# Antibody Fv variants against a DUF4327 domain-containing protein

The target was a DUF4327 domain-containing protein from Cyanophyceae.

Target sequence: MSTGTLSTSQPTRYTIEVIREEARQLVEKGIISRKQPIYTLCQYIPAREWVCVECELEQCDYLLRDRIGDLLSHESWEND

Starting Fv, numbered sequentially along each chain: VH: EVTLKESGPALVKPTQTLTLTCTFSGFSLTRPKGEVGWIRQPPGKALEWLANIRGSDDKYYNPSLKNRLTISKDTSKNQVVLTMTNMDPVDTATYYCARALFVGLGVWGQGTMVTVSS VL: DIQMTQSPSSLSASVGDRVTITCLASEDIWGLLAWYQQKPGKAPKLLIYAASLLLSGVPSRFSGSGSGTDYTLTISSLQPEDFATYYCQQIYSDLLTFGGGTKVEIK

A model of the two together, with the target as the first chain:
């Protein structure tokens, strides 16, 4: 398989799909709402992992002012 | 690397219409959430936000100027165009375009000075 | 729309001084505030986002704080390269307003 430092297990990183699932679960539990800014998620994601979340959100062109509802409604057309 | 550059006339007469073009590289507005904005700064004065456009073609304007501003894009040319009607000497300013990022206006053009005089 | 009141409009300080600049928003902006530094003849440079998070490469003497409507930029020990004009900007609404700016001058 890999010859050293390469992962031989599933990578653990925040993709946009993982971020959406985390947000969806928090909304379903009533912890956050769809009207709140996406930045609200930083209270529920460990600080070291938040840097990766920000990078992914930036790569998907989300802005800090975008709402959690915007995140949850843009599923299959993000790369359009 | 992301870059933006403003272009347009350096001198405009009062009542004329100003057309500014922001040409950018290193990103595109084909994706609906991407955003580019225009900001101006009169000599020695504060920054004033003018307008933003997203790849979705959603447009946002400074309310005090909205009847004078039009923003549009040409995604095939990587350009955003700002038009401002009925120019007046008080509109003399440096005009910037900037790329909106998750963190804010992270990449700015160098700016272009527009003087409005007879 | 959301109005940003920045104070002071100017200040004079010496190298090594602690400098504090404030921005007040006309309504709650939920920490969605950016700080920019601008030197003469140059475009603004983003320093701080989300009220308190420094961009990569920004010196640690810069810090931001605040919540709700009240926000503060602090330079803990002013350096010669810090003489500039500073702007806050709310990035909560679609109508992105800047503060009036604070010019930091050498005493």
């Amino acid at each position: 398989m890999s010859t050293g430092t390469l992962s031989t297990s599933q990578p653990t990183r925040y993709t946009i799909e993982v971020i959406r699932e985390e947000a969806r679960q928090l909304v379903e539990k009533g912890i956050i709402s769809r009207k709140q800014p996406i930045y609200t998620l930083c209270q529920y994601i460990p600080a070291r992992e938040w840097v990766c979340v920000e990078c992914e959100l930036e790569q998907c062109d989300y802005l800090l002012r975008d709402r959690i509802g915007d995140l949850l409604s843009h599923e299959s057309w993000e790369n359009d | 690397e992301v870059t933006l550059k403003e272009s347009g006339p350096a001198l405009v007469k009062p009542t004329q219409t100003l057309t500014l073009t922001c040409t950018f590289s290193g990103f595109s507005l084909t994706r609906p959430k991407g955003e580019v904005g225009w900001i101006r700064q009169p000599p020695g004065k504060a920054l004033e936000w003018l307008a933003n456009i997203r790849g979705s073609d959603d447009k946002y304007y400074n309310p005090s100027l909205k009847n004078r501003l039009t923003i549009s894009k040409d995604t095939s040319k990587n350009q955003v165009v700002l038009t401002m009607t009925n120019m007046d000497p008080v509109d003399t300013a440096t005009y910037y375009c900037a790329r909106a990022l998750f963190v804010g206006l992270g990449v700015w053009g160098q700016g272009t000075m527009v003087t409005v005089s007879s | 729309d959301i109005q940003m009141t920045q104070s002071p409009s100017s200040l004079s300080a010496s190298v090594g001084d602690r400098v504090t600049i404030t921005c007040l928003a006309s309504e709650d902006i939920w920490g969605l505030l950016a700080w920019y530094q601008q030197k003469p003849g140059k475009a603004p440079k983003l320093l701080i986002y989300a009220a308190s998070l420094l961009l990569s490469g920004v010196p640690s003497r810069f810090s931001g704080s605040g919540s709700g409507t009240d926000y503060t930029l602090t330079i803990s020990s002013l350096q010669p390269e810090d003489f500039a004009t500073y702007y806050c900007q709310q990035i909560y609404s679609d109508l992105l307003t800047f503060g009036g700016g604070t010019k930091v001058e050498i005493k």

All structures and binding outcomes described here were predicted by computation, and none was measured.

(1) The first variant carried heavy F102M in CDR-H3. The phenylalanine had lain against target W50, E54, L57, E58, L63 and L64, with a backbone hydrogen bond to L64. The swap was predicted to be harmless but brought no gain, so the starting Fv remained the parent sequence. Methionine lost the hydrogen bond yet still met target E54, L57, L63 and L64, suggesting that a flexible hydrophobic side chain could cover this leucine-rich patch adequately.

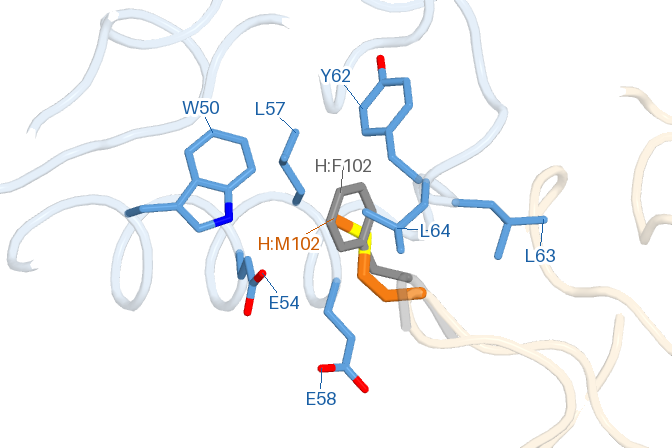
Heavy F102M among target W50, E54, L57, E58, L63 and L64, with the old side chain gray, the new one orange and target residues blue. Each close-up shows one of several predicted models, with close polar atoms joined by dashes; some don't hold up in repeat predictions, and the text doesn't count them.

(2) Light L53K replaced a CDR-L2 leucine that had only grazed target Y39 and E54. This variant was a far better predicted binder and became the parent sequence. The lysine merely brushed target Y39, and heavy F102 lost contact with target W50, so direct contacts did not explain the gain. A positive charge may have suited the surroundings of acidic target E54, although no salt bridge appeared.

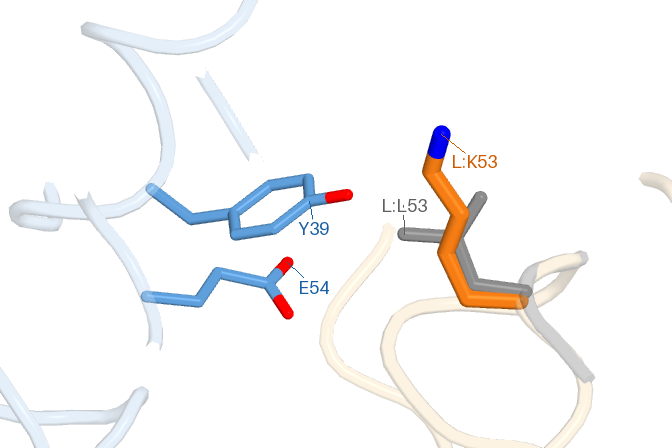
Light L53K beside target Y39 and E54.

(3) Heavy A100M in CDR-H3 was paired with light W30Q in CDR-L1. The alanine had touched target L63, and the tryptophan target Q36 and P37. Predicted binding was essentially unchanged, and neither swap was kept. Methionine still met target L63, though heavy R54 no longer did, and glutamine retained only target P37. Both positions seemed tolerant, unless opposing effects had cancelled.

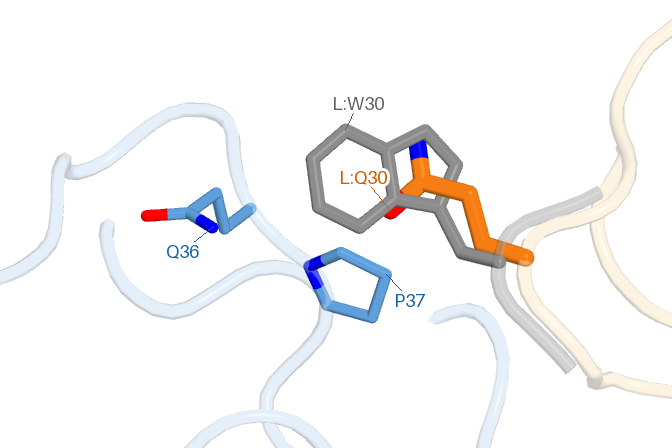
Light W30Q with target Q36 and P37.

(4) Light K53W exchanged the lysine at the edge of target Y39 for tryptophan. The swap was predicted to diminish binding, and lysine stayed. Tryptophan formed a hydrogen bond to target Y39, which apparently did not make up for the lost charge or the added bulk.

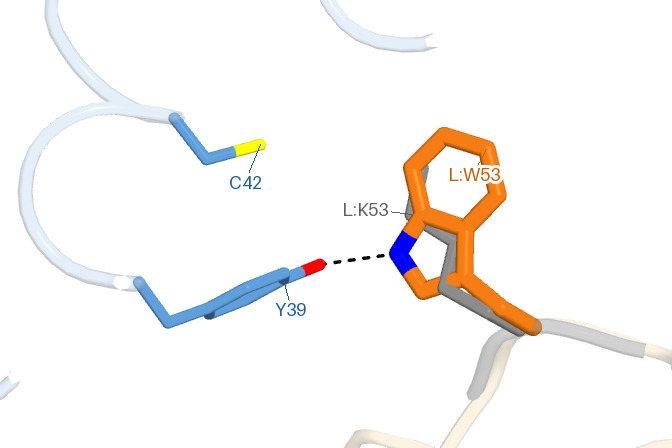
Light K53W near target Y39 and C42.

(5) In CDR-H3, heavy L101R altered a leucine that had rested against target E58. The variant was neither a better nor a poorer predicted binder and was not retained. Arginine preserved that contact and added a salt bridge to the same glutamate. The cost of removing water from both charges may have offset their attraction.

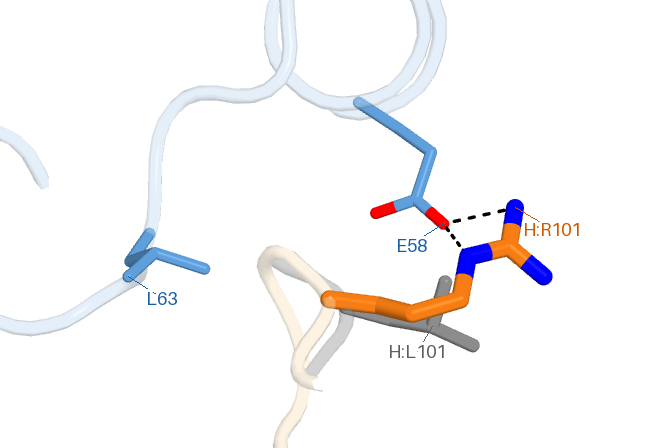
Heavy L101R with target E58 and L63.

(6) Heavy G34A in CDR-H1 and light G31V in CDR-L1 were made together. The heavy glycine had been in marginal contact with target D61, while the light glycine had no consistent partner. The pair was predicted to boost binding, and both swaps entered the parent sequence. Alanine remained marginal, whereas valine settled against target Y39. That contact or stiffer loops could have helped, but neither swap was tested alone.

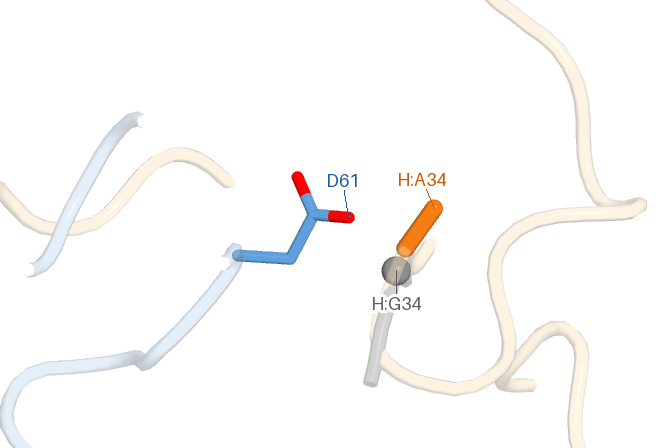
Heavy G34A next to target D61.

(7) Light Y49W changed a framework tyrosine that had contacted target E54 and L64 and formed a hydrogen bond to E54. The result was a poorer predicted binder, which was set aside. Tryptophan reached both residues but made no hydrogen bond, pointing to a useful role for the tyrosine hydroxyl.

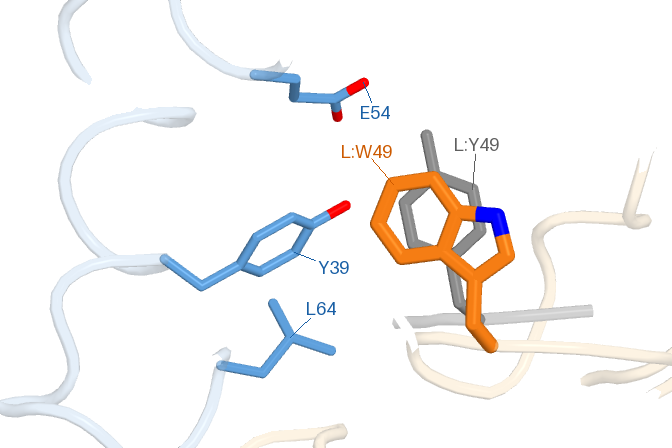
Light Y49W among target Y39, E54 and L64.

(8) This variant combined heavy R31E with light V31L. The CDR-H1 arginine had made a salt bridge with target D61 and a hydrogen bond to the backbone of target Q59, and the valine had leaned on target Y39. Together the swaps were predicted to be very harmful, and both were dropped. Glutamate lost both bonds and placed a negative charge beside target D61, while leucine found no lasting contact. Charge repulsion was a plausible cause, though its share could not be separated from that of the lost packing.

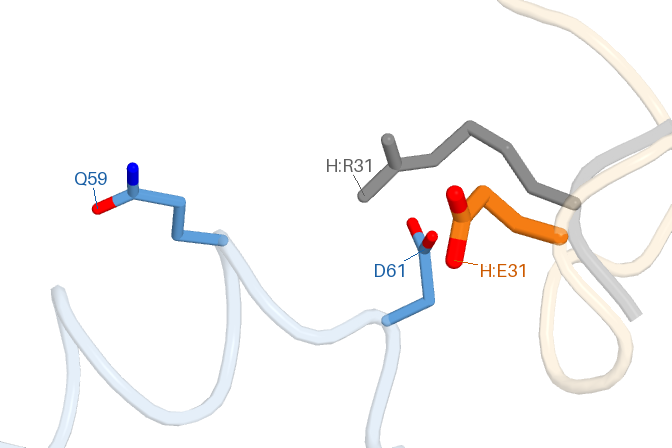
Heavy R31E with target Q59 and D61.

(9) Light Y92G removed a CDR-L3 ring that had lain against target P37 and R67, at a position whose backbone also formed a hydrogen bond to R67. Predicted binding diminished sharply, so tyrosine was retained. Only the backbone bond survived there, and heavy L101 lost its packing on target E58 while heavy F102 lost its hydrogen bond to that residue. The missing ring and a looser loop may have unsettled the wider interface.

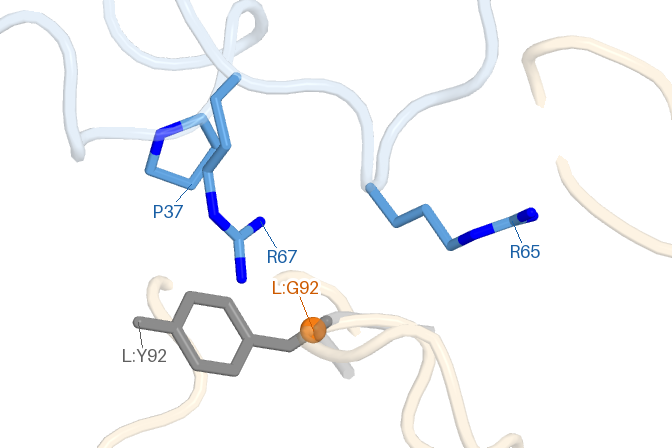
Light Y92G near target P37, R65 and R67.

(10) Light L32Y put tyrosine in place of a CDR-L1 leucine that had sat among target P37, Y39 and L64. The variant was a far poorer predicted binder and was discarded. The complex could not be modelled reliably, leaving the new contacts unknown. The ring was perhaps too large for the space that leucine had filled.

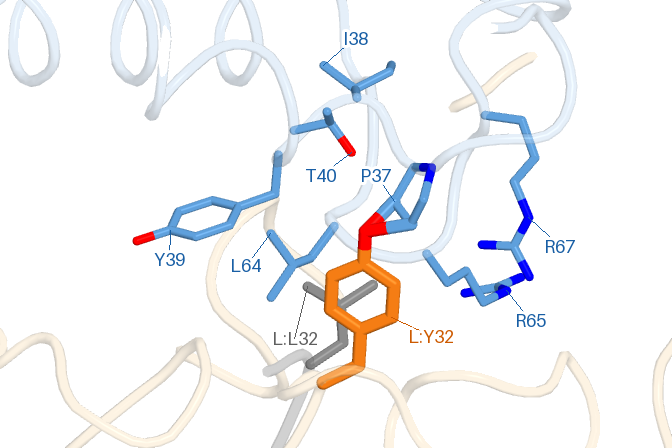
Light L32Y with nearby target residues including P37, Y39 and L64.

(11) In CDR-L3, light S93M replaced a serine that had just reached target R65. The swap was predicted to be harmful and was not carried forward. Methionine made only glancing contact with target R65 and R67, which offered no clear explanation. A small polar residue may simply have suited this peripheral site better.

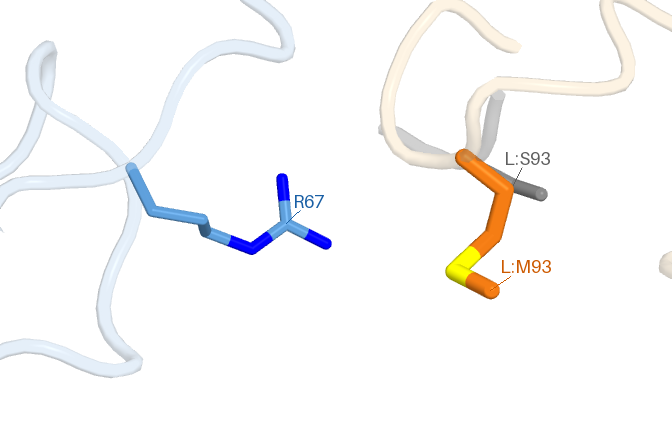
Light S93M beside target R67.

(12) Light L32E and light K53Y were introduced together. The leucine had contacted target P37, Y39 and L64, and the lysine had skimmed Y39. The combination was predicted to diminish binding greatly, and the parent sequence stood. No dependable binding geometry emerged. Burying a carboxylate among largely nonpolar residues was a likely penalty, but loss of the lysine could also have contributed.

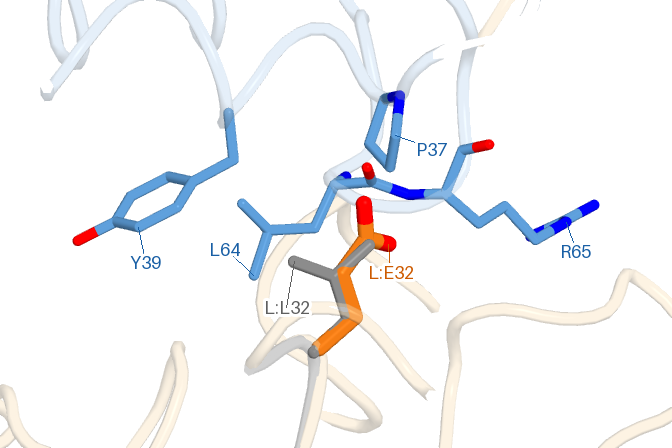
Light L32E, overlaid on the parent pose, with target P37, Y39, L64 and R65.

(13) Heavy K33N in CDR-H1 accompanied light Y49R. The lysine had run alongside target D61 and Y62, while the tyrosine had touched target E54 and L64 and formed a hydrogen bond to E54. A much poorer predicted binder resulted, and neither swap was adopted. Its placement on the target was too uncertain to assign contacts. Shortening the lysine, removing the tyrosine ring and hydroxyl, or both could have been responsible.

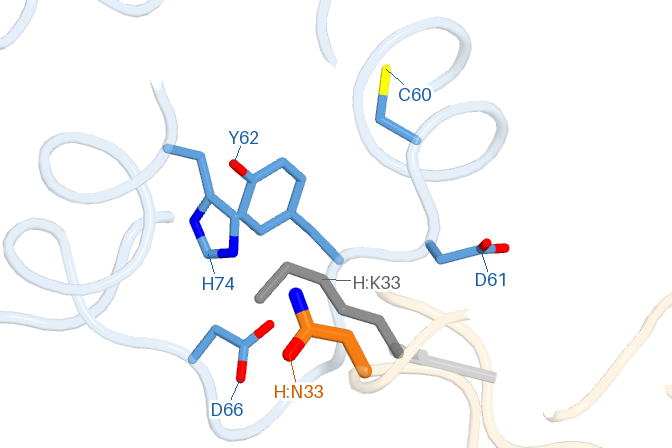
Heavy K33N with surrounding target residues including D61, Y62 and H74.

(14) Light I91K substituted lysine for a CDR-L3 isoleucine that had abutted target L64. This swap was predicted to be strongly harmful and was rejected. Modelling gave no trustworthy arrangement of the complex. A long, positively charged side chain probably fitted poorly between hydrophobic target L64 and its positively charged neighbour R65.

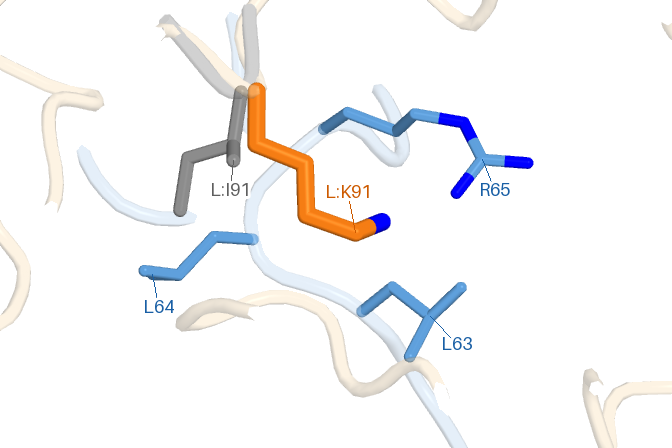
Light I91K, overlaid on the parent pose, with target L63, L64 and R65.

(15) Light Y92W exchanged one aromatic residue for another where tyrosine had met target P37 and R67 and bonded to R67 through its backbone. The variant was a far poorer predicted binder, so tyrosine remained. Tryptophan kept all those interactions. Elsewhere, however, heavy R54 parted from target L63, light W30 parted from target Q36, and heavy F102 lost its hydrogen bond to target E58. The larger ring may have shifted how the Fv sat. Taken with the glycine variant, this suggested a site closely matched to tyrosine.

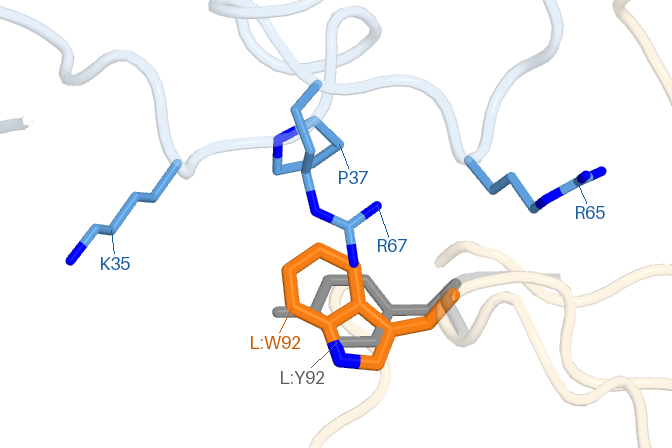
Light Y92W among target K35, P37, R65 and R67.

(16) Heavy L101T placed threonine where leucine had pressed against target E58. The swap was predicted to diminish binding markedly and was not kept. Threonine scarcely reached target E58 and L63. Because arginine had been tolerated here, the position seemed to need enough aliphatic length to cover the glutamate, which short, β-branched threonine lacked.

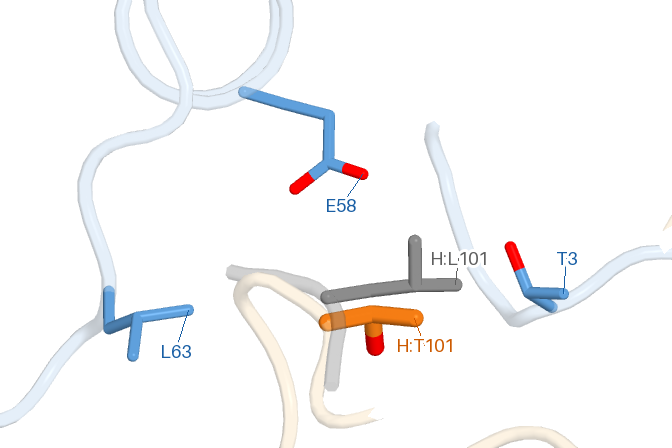
Heavy L101T near target E58 and L63.

(17) Light I91T introduced threonine at the isoleucine that had contacted target L64. It was predicted to be helpful and joined the parent sequence. The packing against target L64 gave way to a hydrogen bond between the backbones of light T91 and target R65. A smaller side chain that kept the β-branch may have let the loop approach more closely, which the long lysine presumably could not do.

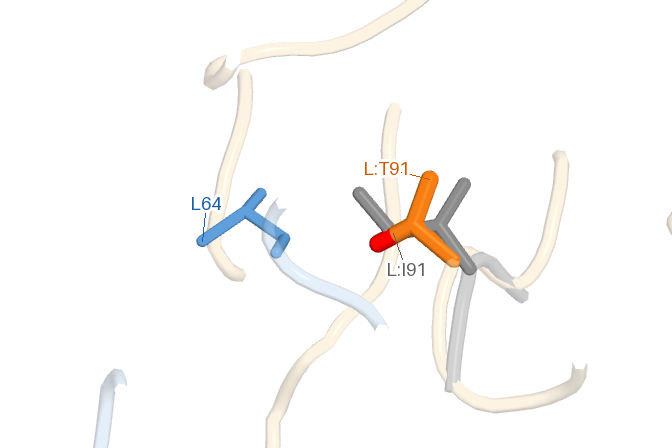
Light I91T beside target L64.

(18) Light Y49A replaced the tyrosine that had packed against target E54 and L64 and donated a hydrogen bond to E54. The variant was a poorer predicted binder, and the parent sequence was unchanged. Alanine had no persistent contact with the target. Heavy R54 gained a hydrogen bond to the backbone of target D61, heavy F102 met target Y62, and light K53 met target E54, but these evidently did not compensate. As with tryptophan, the missing hydroxyl was a likely cause.

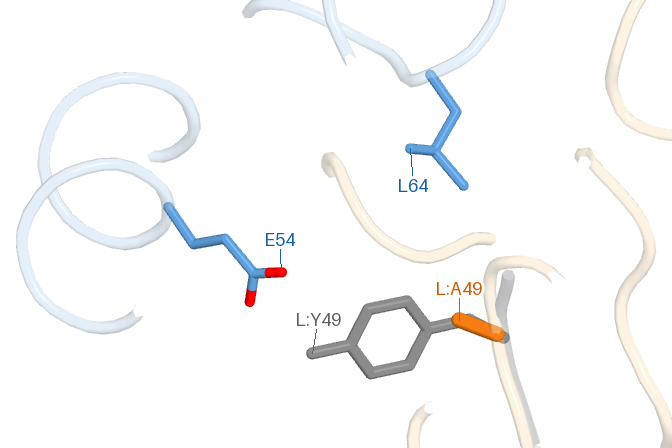
Light Y49A with target E54 and L64.

The best design overall was variant 17, which carried heavy G34A and light G31V, L53K and I91T. It was a far better predicted binder than the starting Fv, and its interface was modelled with confidence.

Final Fv: VH: EVTLKESGPALVKPTQTLTLTCTFSGFSLTRPKAEVGWIRQPPGKALEWLANIRGSDDKYYNPSLKNRLTISKDTSKNQVVLTMTNMDPVDTATYYCARALFVGLGVWGQGTMVTVSS VL: DIQMTQSPSSLSASVGDRVTITCLASEDIWVLLAWYQQKPGKAPKLLIYAASKLLSGVPSRFSGSGSGTDYTLTISSLQPEDFATYYCQQTYSDLLTFGGGTKVEIK

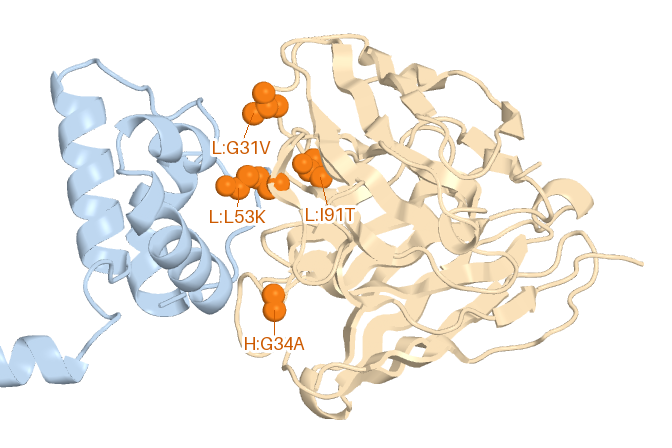
The whole final complex, with the target pale blue, the binder pale orange and side chains that differ from the start as orange spheres.

Overall, the predictions favored close nonpolar packing around target P37, Y39, L57, L63 and L64. This meant leucine at light 32, tyrosine at light 92, and phenylalanine or methionine at heavy 102. Heavy 101 needed the reach of leucine or arginine to cover target E58. The preferred polar features were tyrosine at light 49, bonded to target E54, and compact threonine at light 91, whose backbone paired with that of target R65. Lysine was favored at light 53 despite little direct contact, and heavy A34 and light V31 were supported only as a pair.

Complementary charges completed the modelled interface: heavy R31 and R99 faced target D61, heavy R54 faced target D66, and heavy E35 and light D94 faced target R65. Of these, only heavy R31 was varied, and never alone. The predictions argued against tyrosine at light 32, glycine or tryptophan at light 92, lysine at light 91, threonine at heavy 101, tryptophan at light 53, methionine at light 93 and loss of the light Y49 hydroxyl. On the weaker evidence of paired swaps, they also disfavored acidic residues at heavy 31 and light 32.